Client: What surface of the target does the binder cover?

Consultant: A patch of helices and adjoining loops, mixing hydrophobic and charged side chains, on a putative eukaryotic tRNA (cytidine(32)/guanosine(34)-2'-O)-methyltransferase. None of these binders has been made or assayed, and every structure and outcome is a prediction.

Client: The target sequence is: MSKDKRDIYYRLAKDEGWRARSAYKLLQLDEQYDLFRGVTRAVDLCAAPGSWSQVLSHKLPADAIIISVDLAPMAPLPRVTQIQGDITRKEVADKIIELCHGEMCQLVVCDGAPDVTGVHDLDEYVQAGLVDHAMTLARQILAPGGTFVSKVFRGECLESLLRRNALSFFKTVDISKPDASRASSMECFMVCADYVPEGIPYSKDREVYYSQCGDFRMLDSNRSYPTNFSLCTDSTLIGSSVGTVSERPSTCRNSFTLDFLLRESIDK

The starting minibinder, 76 residues long, is: MSKEFSLAEQLRALKRFFQRMAQSPYSRFRKGGKYIISDKVYKALKKLLEKAKENPEEVPEEDIEMLEDVLENSIR

The two are predicted to dock like this:
Amino acid sequence: MSKDKRDIYYRLAKDEGWRARSAYKLLQLDEQYDLFRGVTRAVDLCAAPGSWSQVLSHKLPADAIIISVDLAPMAPLPRVTQIQGDITRKEVADKIIELCHGEMCQLVVCDGAPDVTGVHDLDEYVQAGLVDHAMTLARQILAPGGTFVSKVFRGECLESLLRRNALSFFKTVDISKPDASRASSMECFMVCADYVPEGIPYSKDREVYYSQCGDFRMLDSNRSYPTNFSLCTDSTLIGSSVGTVSERPSTCRNSFTLDFLLRESIDK
Amino acid sequence: MSKEFSLAEQLRALKRFFQRMAQSPYSRFRKGGKYIISDKVYKALKKLLEKAKENPEEVPEEDIEMLEDVLENSIR
């Protein structure tokens, strides 16, 4: 990662007392999506070191319930209840609901990423899995109409995540890259609004809006794309794999099928 | 992402990653003693293994053996 100490957000975080510059990513997402409106119960998944929990504590009403969850410990924050736990475990969801006095949450956020291995395809694949776990937990604790926000990496795994989970349970799904997210990073944020616990029937006509996501050869920012639109439309971009999106061999995809993904979702 | 791990650093990071996976038999990426990874990931790891075997003095033999074990016990 870059060690540029002159990054304006790094300096602003120090000056304004945020634990990390990533606080500005959430602040900018709220500015764009009005995430905090009406929120009295919020959960920060993979919260350590706690900068997103700091944002929530500063922005939400004084009586709001704010819960942070991480495997790693983090320094205490006023107004924030910490759960040291694994977001894949059901007891974490039960504890969150207990701490919320049986009430569901309006906002669940996740800025988590697994430890980097330096093998880009593995790191991208594992990030998609983390988001899948975070969304699975979010679906157990979100109130109808609630919002889920998560860090994602743009790539082939994102399209499967959008089709399988996000569009199945949220009326609107946007992919946004806030200014505080470094342009050189493949990091974006998936903003899933209007949670529908009973599910939404699949439709190839659903669209995902991409905002400020950079210049990809396949995508322009600030427009919507259909759910079946691939981020890779040039055969030369896939190395030895070739073809348009609709003609790509199945061996260029993840090692699991749509039926496998649906079975996992149903079993929950 | 262009500021790179050396070969030794990559294998050490992979070793730590898969050791964490072995501690959690309920991980989505591991079932029944097998690792669930995509074809793209499998090919990337296999290419790295081949590079490590071509440069055995740059990496511990046990890290090469760990990566071999991962690939042999993967579901694609």
């Amino acid at each position: 990662m870059s060690k540029d100490k002159r990054d304006i957000y790094y300096r602003l975080a120090k000056d304004e007392g945020w634990r990390a510059r990533s606080a500005y990513k959430l602040l900018q997402l709220d500015e764009q999506y009005d995430l905090f409106r009406g929120v009295t119960r919020a959960v920060d998944l993979c919260a350590a070191p706690g900068s997103w929990s700091q944002v929530l504590s500063h922005k939400l009403p004084a009586d709001a319930i704010i819960i942070s969850v991480d495997l790693a410990p983090m320094a205490p924050l006023p107004r924030v209840t910490q759960i040291q736990g694994d977001i894949t475990r059901k007891e974490v969801a039960d504890k969150i609901i207990e701490l919320c006095h049986g009430e569901m949450c309006q906002l669940v956020v996740c800025d988590g990423a697994p430890d980097v291995t330096g093998v880009h395809d593995l790191d991208e694949y594992v990030q998609a899995g983390l988001v899948d776990h975070a969304m699975t937990l979010a679906r157990q604790i979100l109130a109808p109409g609630g919002t889920f926000v998560s860090k994602v990496f743009r790539g082939e795994c994102l399209e499967s995540l959008l089709r399988r989970n996000a569009l199945s349970f949220f009326k609107t799904v946007d992919i946004s890259k806030p200014d505080a997210s470094r342009a050189s990073s493949m990091e974006c944020f998936m903003v899933c609004a209007d949670y529908v616990p009973e599910g939404i029937p699949y439709s190839k006509d659903r669209e995902v809006y991409y905002s400020q996501c950079g210049d990809f050869r396949m995508l322009d920012s600030n427009r919507s794309y259909p759910t079946n639109f691939s981020l890779c439309t040039d055969s030369t971009l896939i190395g030895s794999s070739v073809g348009t999106v609709s003609e790509r061999p199945s061996t260029c995809r993840n090692s699991f099928t749509l039926d496998f993904l649906l079975r996992e979702s149903i079993d929950k | 992402m262009s500021k790179e791990f050396s070969l030794a650093e990559q294998l050490r990071a992979l070793k730590r990653f898969f050791q964490r996976m072995a501690q959690s038999p309920y991980s989505r990426f591991r079932k029944g003693g097998k690792y669930i990874i995509s074809d793209k990931v499998y090919k990337a790891l296999k290419k790295l293994l081949e590079k490590a075997k071509e440069n055995p003095e740059e990496v511990p033999e046990e890290d090469i053996e760990m990566l071999e074990d991962v690939l042999e016990n993967s579901i694609r």

Does the binder mutation p.Phe18Tyr improve recognition of the target?

Consultant: No, predicted recognition worsens. The mutation adds a hydroxyl to a ring in the binder's first helix. Neither the starting design nor this candidate settles into a reliable pose, so contacts cannot explain the drop.

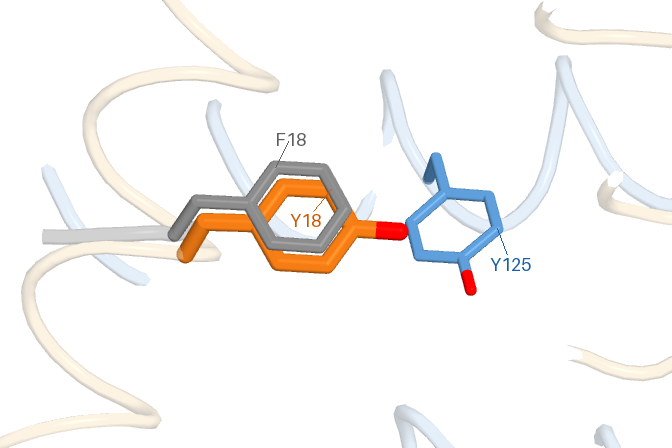
Close-up of p.Phe18Tyr near target Tyr125, with the old binder laid onto the new pose, the old side chain gray, the new one orange and target residues blue. These views use one predicted model apiece and draw its polar contacts as dashes; some don't hold up in repeat predictions, and the text doesn't count them.

Client: How would you classify the effect of p.Phe29Gly on binding?

Consultant: Decreased, by prediction. Glycine strips an aromatic side chain from a binder loop and makes the backbone more flexible, but the placement is again too uncertain to show a cause. The starting design remains the parent sequence.

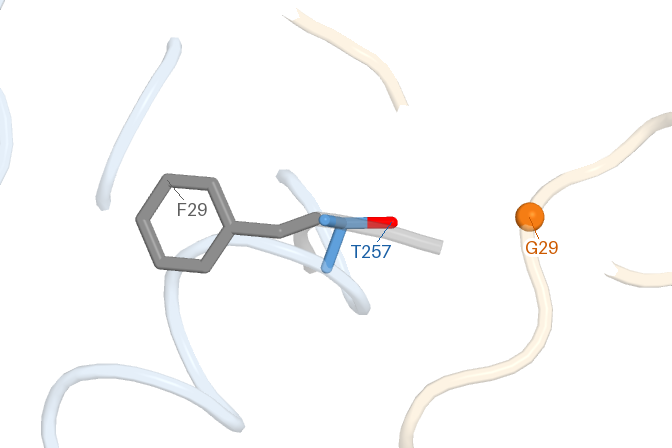
Close-up of p.Phe29Gly near target Thr257, with the old binder laid onto the new pose.

Client: True or false: p.Pro25Asp, p.Lys40Arg and p.Lys43Arg together would boost affinity.

Consultant: True, predicted affinity rises greatly, and a credible pose appears. In the binder's loop, Asp25 forms a salt bridge with target Arg89, lies against Arg89 and Lys90, and hydrogen bonds to the backbones of Thr88 and Lys90. In its second helix, Arg40 rests on target Asp121 and pairs with Glu156, while Arg43 makes no lasting contact. Complementary charges plausibly help, though no mutation can take the credit alone. This candidate becomes the parent sequence.

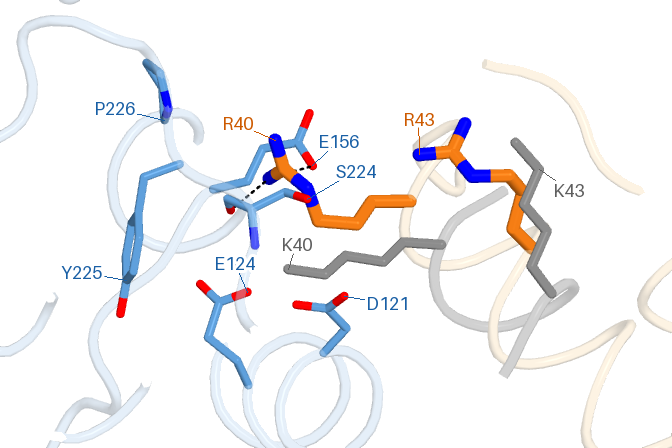
Close-up of p.Lys40Arg and p.Lys43Arg with target Asp121, Glu124, Glu156 and Ser224 to Pro226.

Client: Is binding preserved, improved or reduced after p.Leu14Lys, p.Arg16Met and p.Phe18Leu?

Consultant: Sharply reduced in the prediction, with no dependable pose left. In the parent sequence's first helix, Leu14 sits against target Thr117 and Leu122, Arg16 forms a salt bridge with Asp115, and Phe18 leans on Tyr125. The candidate puts a charge at a hydrophobic contact, removes an ion pair and gives up a ring. Any of these could be responsible.

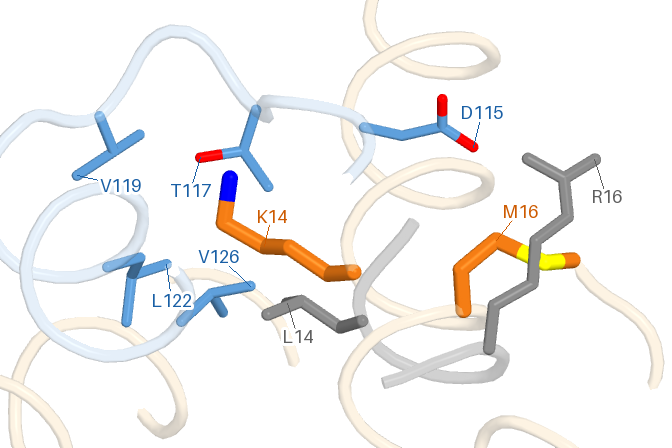
Close-up of p.Leu14Lys and p.Arg16Met with target Asp115, Thr117, Val119, Leu122 and Val126, the candidate laid onto the earlier pose.

Client: Claim: p.Asp25Thr gives a better binder than the parent sequence. Do you agree?

Consultant: I disagree; it is predicted to bind far worse. Binder Asp25 engages target Thr88, Arg89 and Lys90, whereas Thr25 holds on to nothing. The pose shifts, with binder Gln10 moving its hydrogen bond from the backbone of target Thr117 to that of Gly118. A neutral hydroxyl apparently cannot replace a carboxylate beside this basic loop.

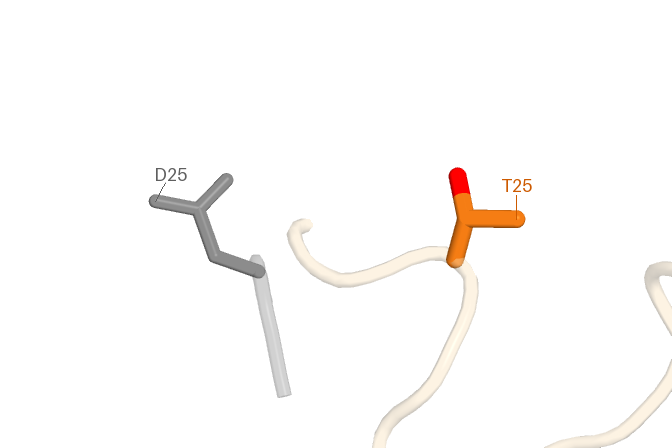
Close-up of p.Asp25Thr, with the old binder laid onto the new pose and no target residue near enough to draw.

Client: Does p.Leu45Val confer better recognition?

Consultant: No, modelled recognition is much worse. Leu45, in the binder's second helix, reaches target Leu122, which the shorter valine only grazes. Binder Ser24 also loses touch with target His133. Valine favors helices less than leucine does, so the cost may lie partly in the binder's own structure.

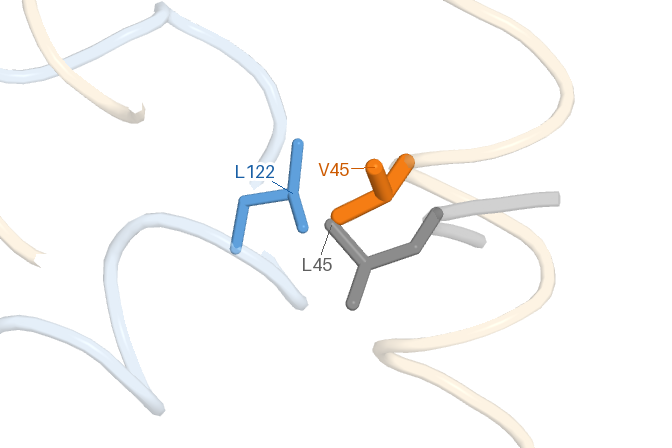
Close-up of p.Leu45Val with target Leu122.

Client: Is binding increased, decreased or unchanged with p.Val41Met?

Consultant: Greatly decreased, as computed. Val41, in the same helix, rests on target Tyr125. Methionine keeps that contact and extends to Leu122, but binder Phe18 loses its own contact with Tyr125. The longer side chain may crowd a cluster that already fits closely.

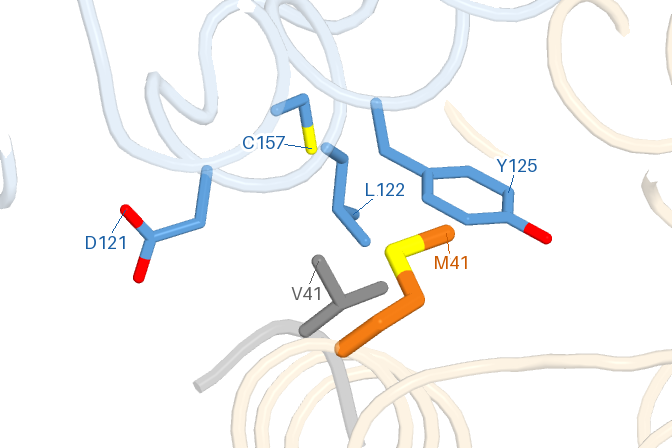
Close-up of p.Val41Met with target Asp121, Leu122, Tyr125 and Cys157.

Client: True or false: p.Ala13Ile would raise affinity.

Consultant: True, predicted affinity goes up. Ala13, in the binder's first helix, touches target Asp115, and isoleucine spans both Asp115 and Thr117. The larger hydrophobic group probably covers this target loop more fully. Binder Leu45 loses its contact with target Leu122, which suggests that this contact alone does not explain the earlier valine result. The parent sequence now carries Ile13.

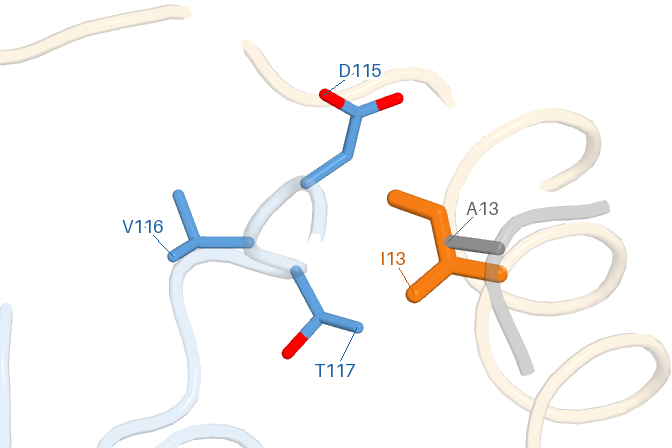
Close-up of p.Ala13Ile with target Asp115, Val116 and Thr117.

Client: Does p.Ile13Ser preserve, improve or reduce binding?

Consultant: It reduces predicted binding severely. Where isoleucine covers target Asp115 and Thr117, serine touches only Thr117, and the binder adopts a different pose. Taken with the alanine result, this suggests that the position rewards nonpolar bulk.

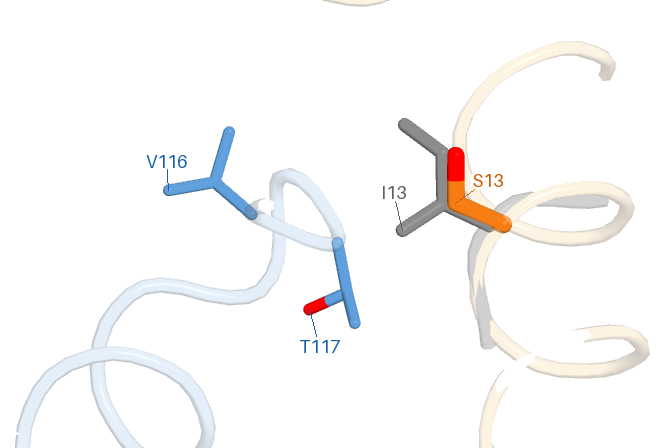
Close-up of p.Ile13Ser with target Val116 and Thr117, the old binder laid onto the new pose.

Client: Would you agree that the p.Asp25Leu candidate outperforms the parent sequence?

Consultant: No, it is expected to bind far worse. Binder Asp25 has its salt bridge to target Arg89 and its hydrogen bonds along that loop, while with leucine no convincing pose emerges. Since polar threonine and hydrophobic leucine both fare badly, the negative charge is probably what counts, perhaps along with aspartate's compact shape.

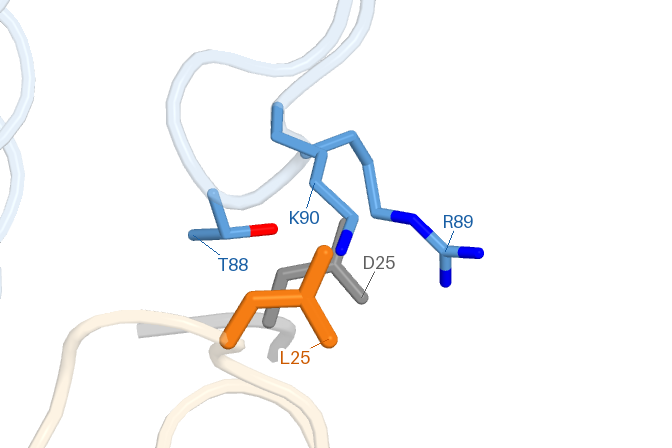
Close-up of p.Asp25Leu with target Thr88, Arg89 and Lys90, the candidate laid onto the earlier pose.

Client: Is the target recognized better with p.Arg28Glu?

Consultant: No, predicted recognition is about the same. Arg28, in the binder's loop, forms a salt bridge with target Asp132 and a hydrogen bond with Asn165, but sits close to the like-charged Arg139. Glutamate gives up both bonds and that repulsion, while still touching Asp132 and keeping a backbone hydrogen bond to it. The gains and losses may cancel. The parent sequence keeps Arg28.

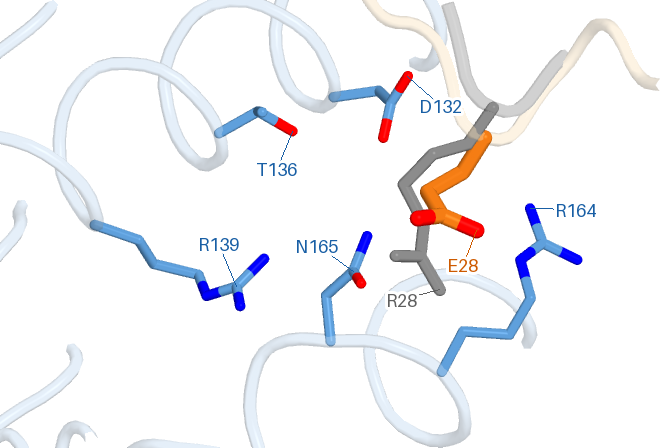
Close-up of p.Arg28Glu with target Asp132, Thr136, Arg139, Arg164 and Asn165.

Client: How do you classify the effect of p.Ile37Trp?

Consultant: Predicted binding is strongly decreased. Ile37, in the loop before the binder's second helix, lies against target Tyr125. Tryptophan adds Leu122, but the pose shifts: binder Phe5 leaves target Val116, and binder Gln10 trades Thr117 for Gly118 and Val119. As at position 41, extra bulk near Tyr125 seems to disturb the fit.

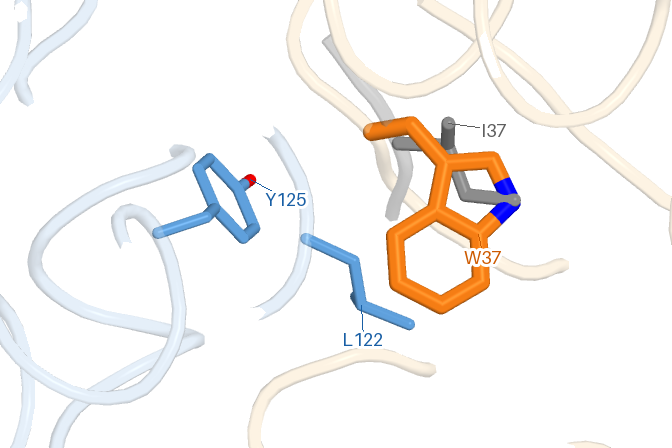
Close-up of p.Ile37Trp with target Leu122 and Tyr125, the old binder laid onto the new pose.

Client: True or false: p.Arg40Gln would strengthen binding.

Consultant: False; computed affinity falls steeply. In the current parent sequence, Arg40 rests on target Asp121 and Pro226. Glutamine touches Asp121 and Glu156, but the binder shifts, losing the contacts of Leu14 with target Leu122 and Asp25 with target Arg89, and the hydrogen bond from Tyr26 to target Gln140. This acidic patch probably prefers a positive charge, although the arginine's exact partner varies between models.

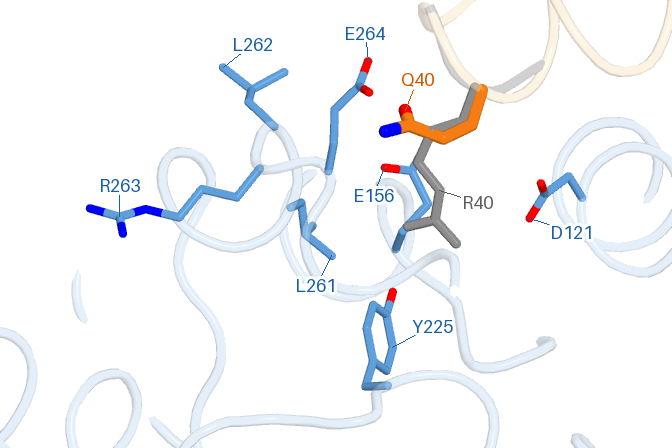
Close-up of p.Arg40Gln with target Asp121, Glu156, Tyr225 and Leu261 to Glu264.

Client: Is binding preserved, improved or reduced following p.Met21Gln?

Consultant: Improved, according to the prediction. Met21, in the binder's first helix, has no consistent contact with the target, and glutamine only brushes target His133. An amide may suit that position better, but so faint a contact doesn't explain the gain. The mutation joins the parent sequence.

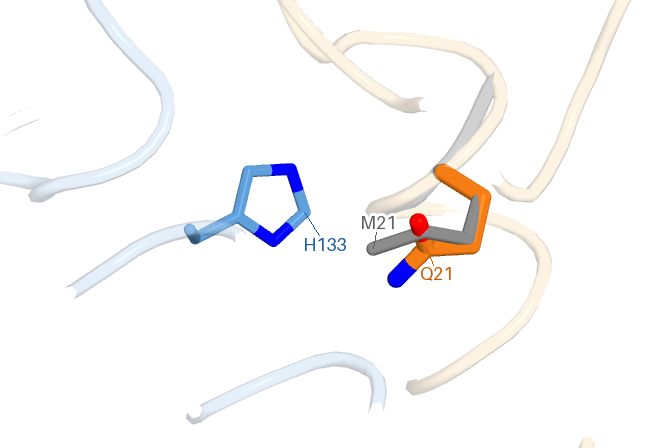
Close-up of p.Met21Gln with target His133.

Client: Which design is best overall?

Consultant: The one combining p.Ala13Ile, p.Met21Gln, p.Pro25Asp, p.Lys40Arg and p.Lys43Arg. It is predicted to bind far better than the starting design, with a confidently modelled interface. Its sequence is: MSKEFSLAEQLRILKRFFQRQAQSDYSRFRKGGKYIISDRVYRALKKLLEKAKENPEEVPEEDIEMLEDVLENSIR

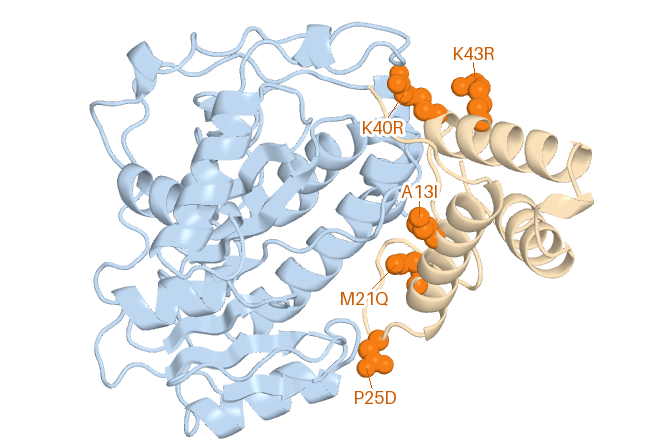
The whole final complex, with the target pale blue, the binder pale orange and the side chains that differ from the start as orange spheres.

Client: So what does this target want from a binder?

Consultant: The predictions favor a close-fitting hydrophobic center with matched charges on either side. Binder Ile13 supplies nonpolar bulk over target Asp115 to Thr117, alongside Phe5, Leu14 and a hydrogen bond from Gln10. Binder Phe17, Phe18, Phe29 and Val41 gather around target Tyr125. On one side, aspartate at binder position 25 meets target Arg89, with binder Tyr26 lying along that loop and hydrogen bonding to target Gln140. On the other, arginine at binder position 40 faces target Asp121. Glutamine is preferred to methionine at position 21, and position 28 accepts either charge.

The predictions argue against neutral replacements for Asp25 or Arg40, a small polar residue at position 13, valine at 45, and larger side chains at 37 or 41, where reaching more of the target comes with the loss of contacts elsewhere.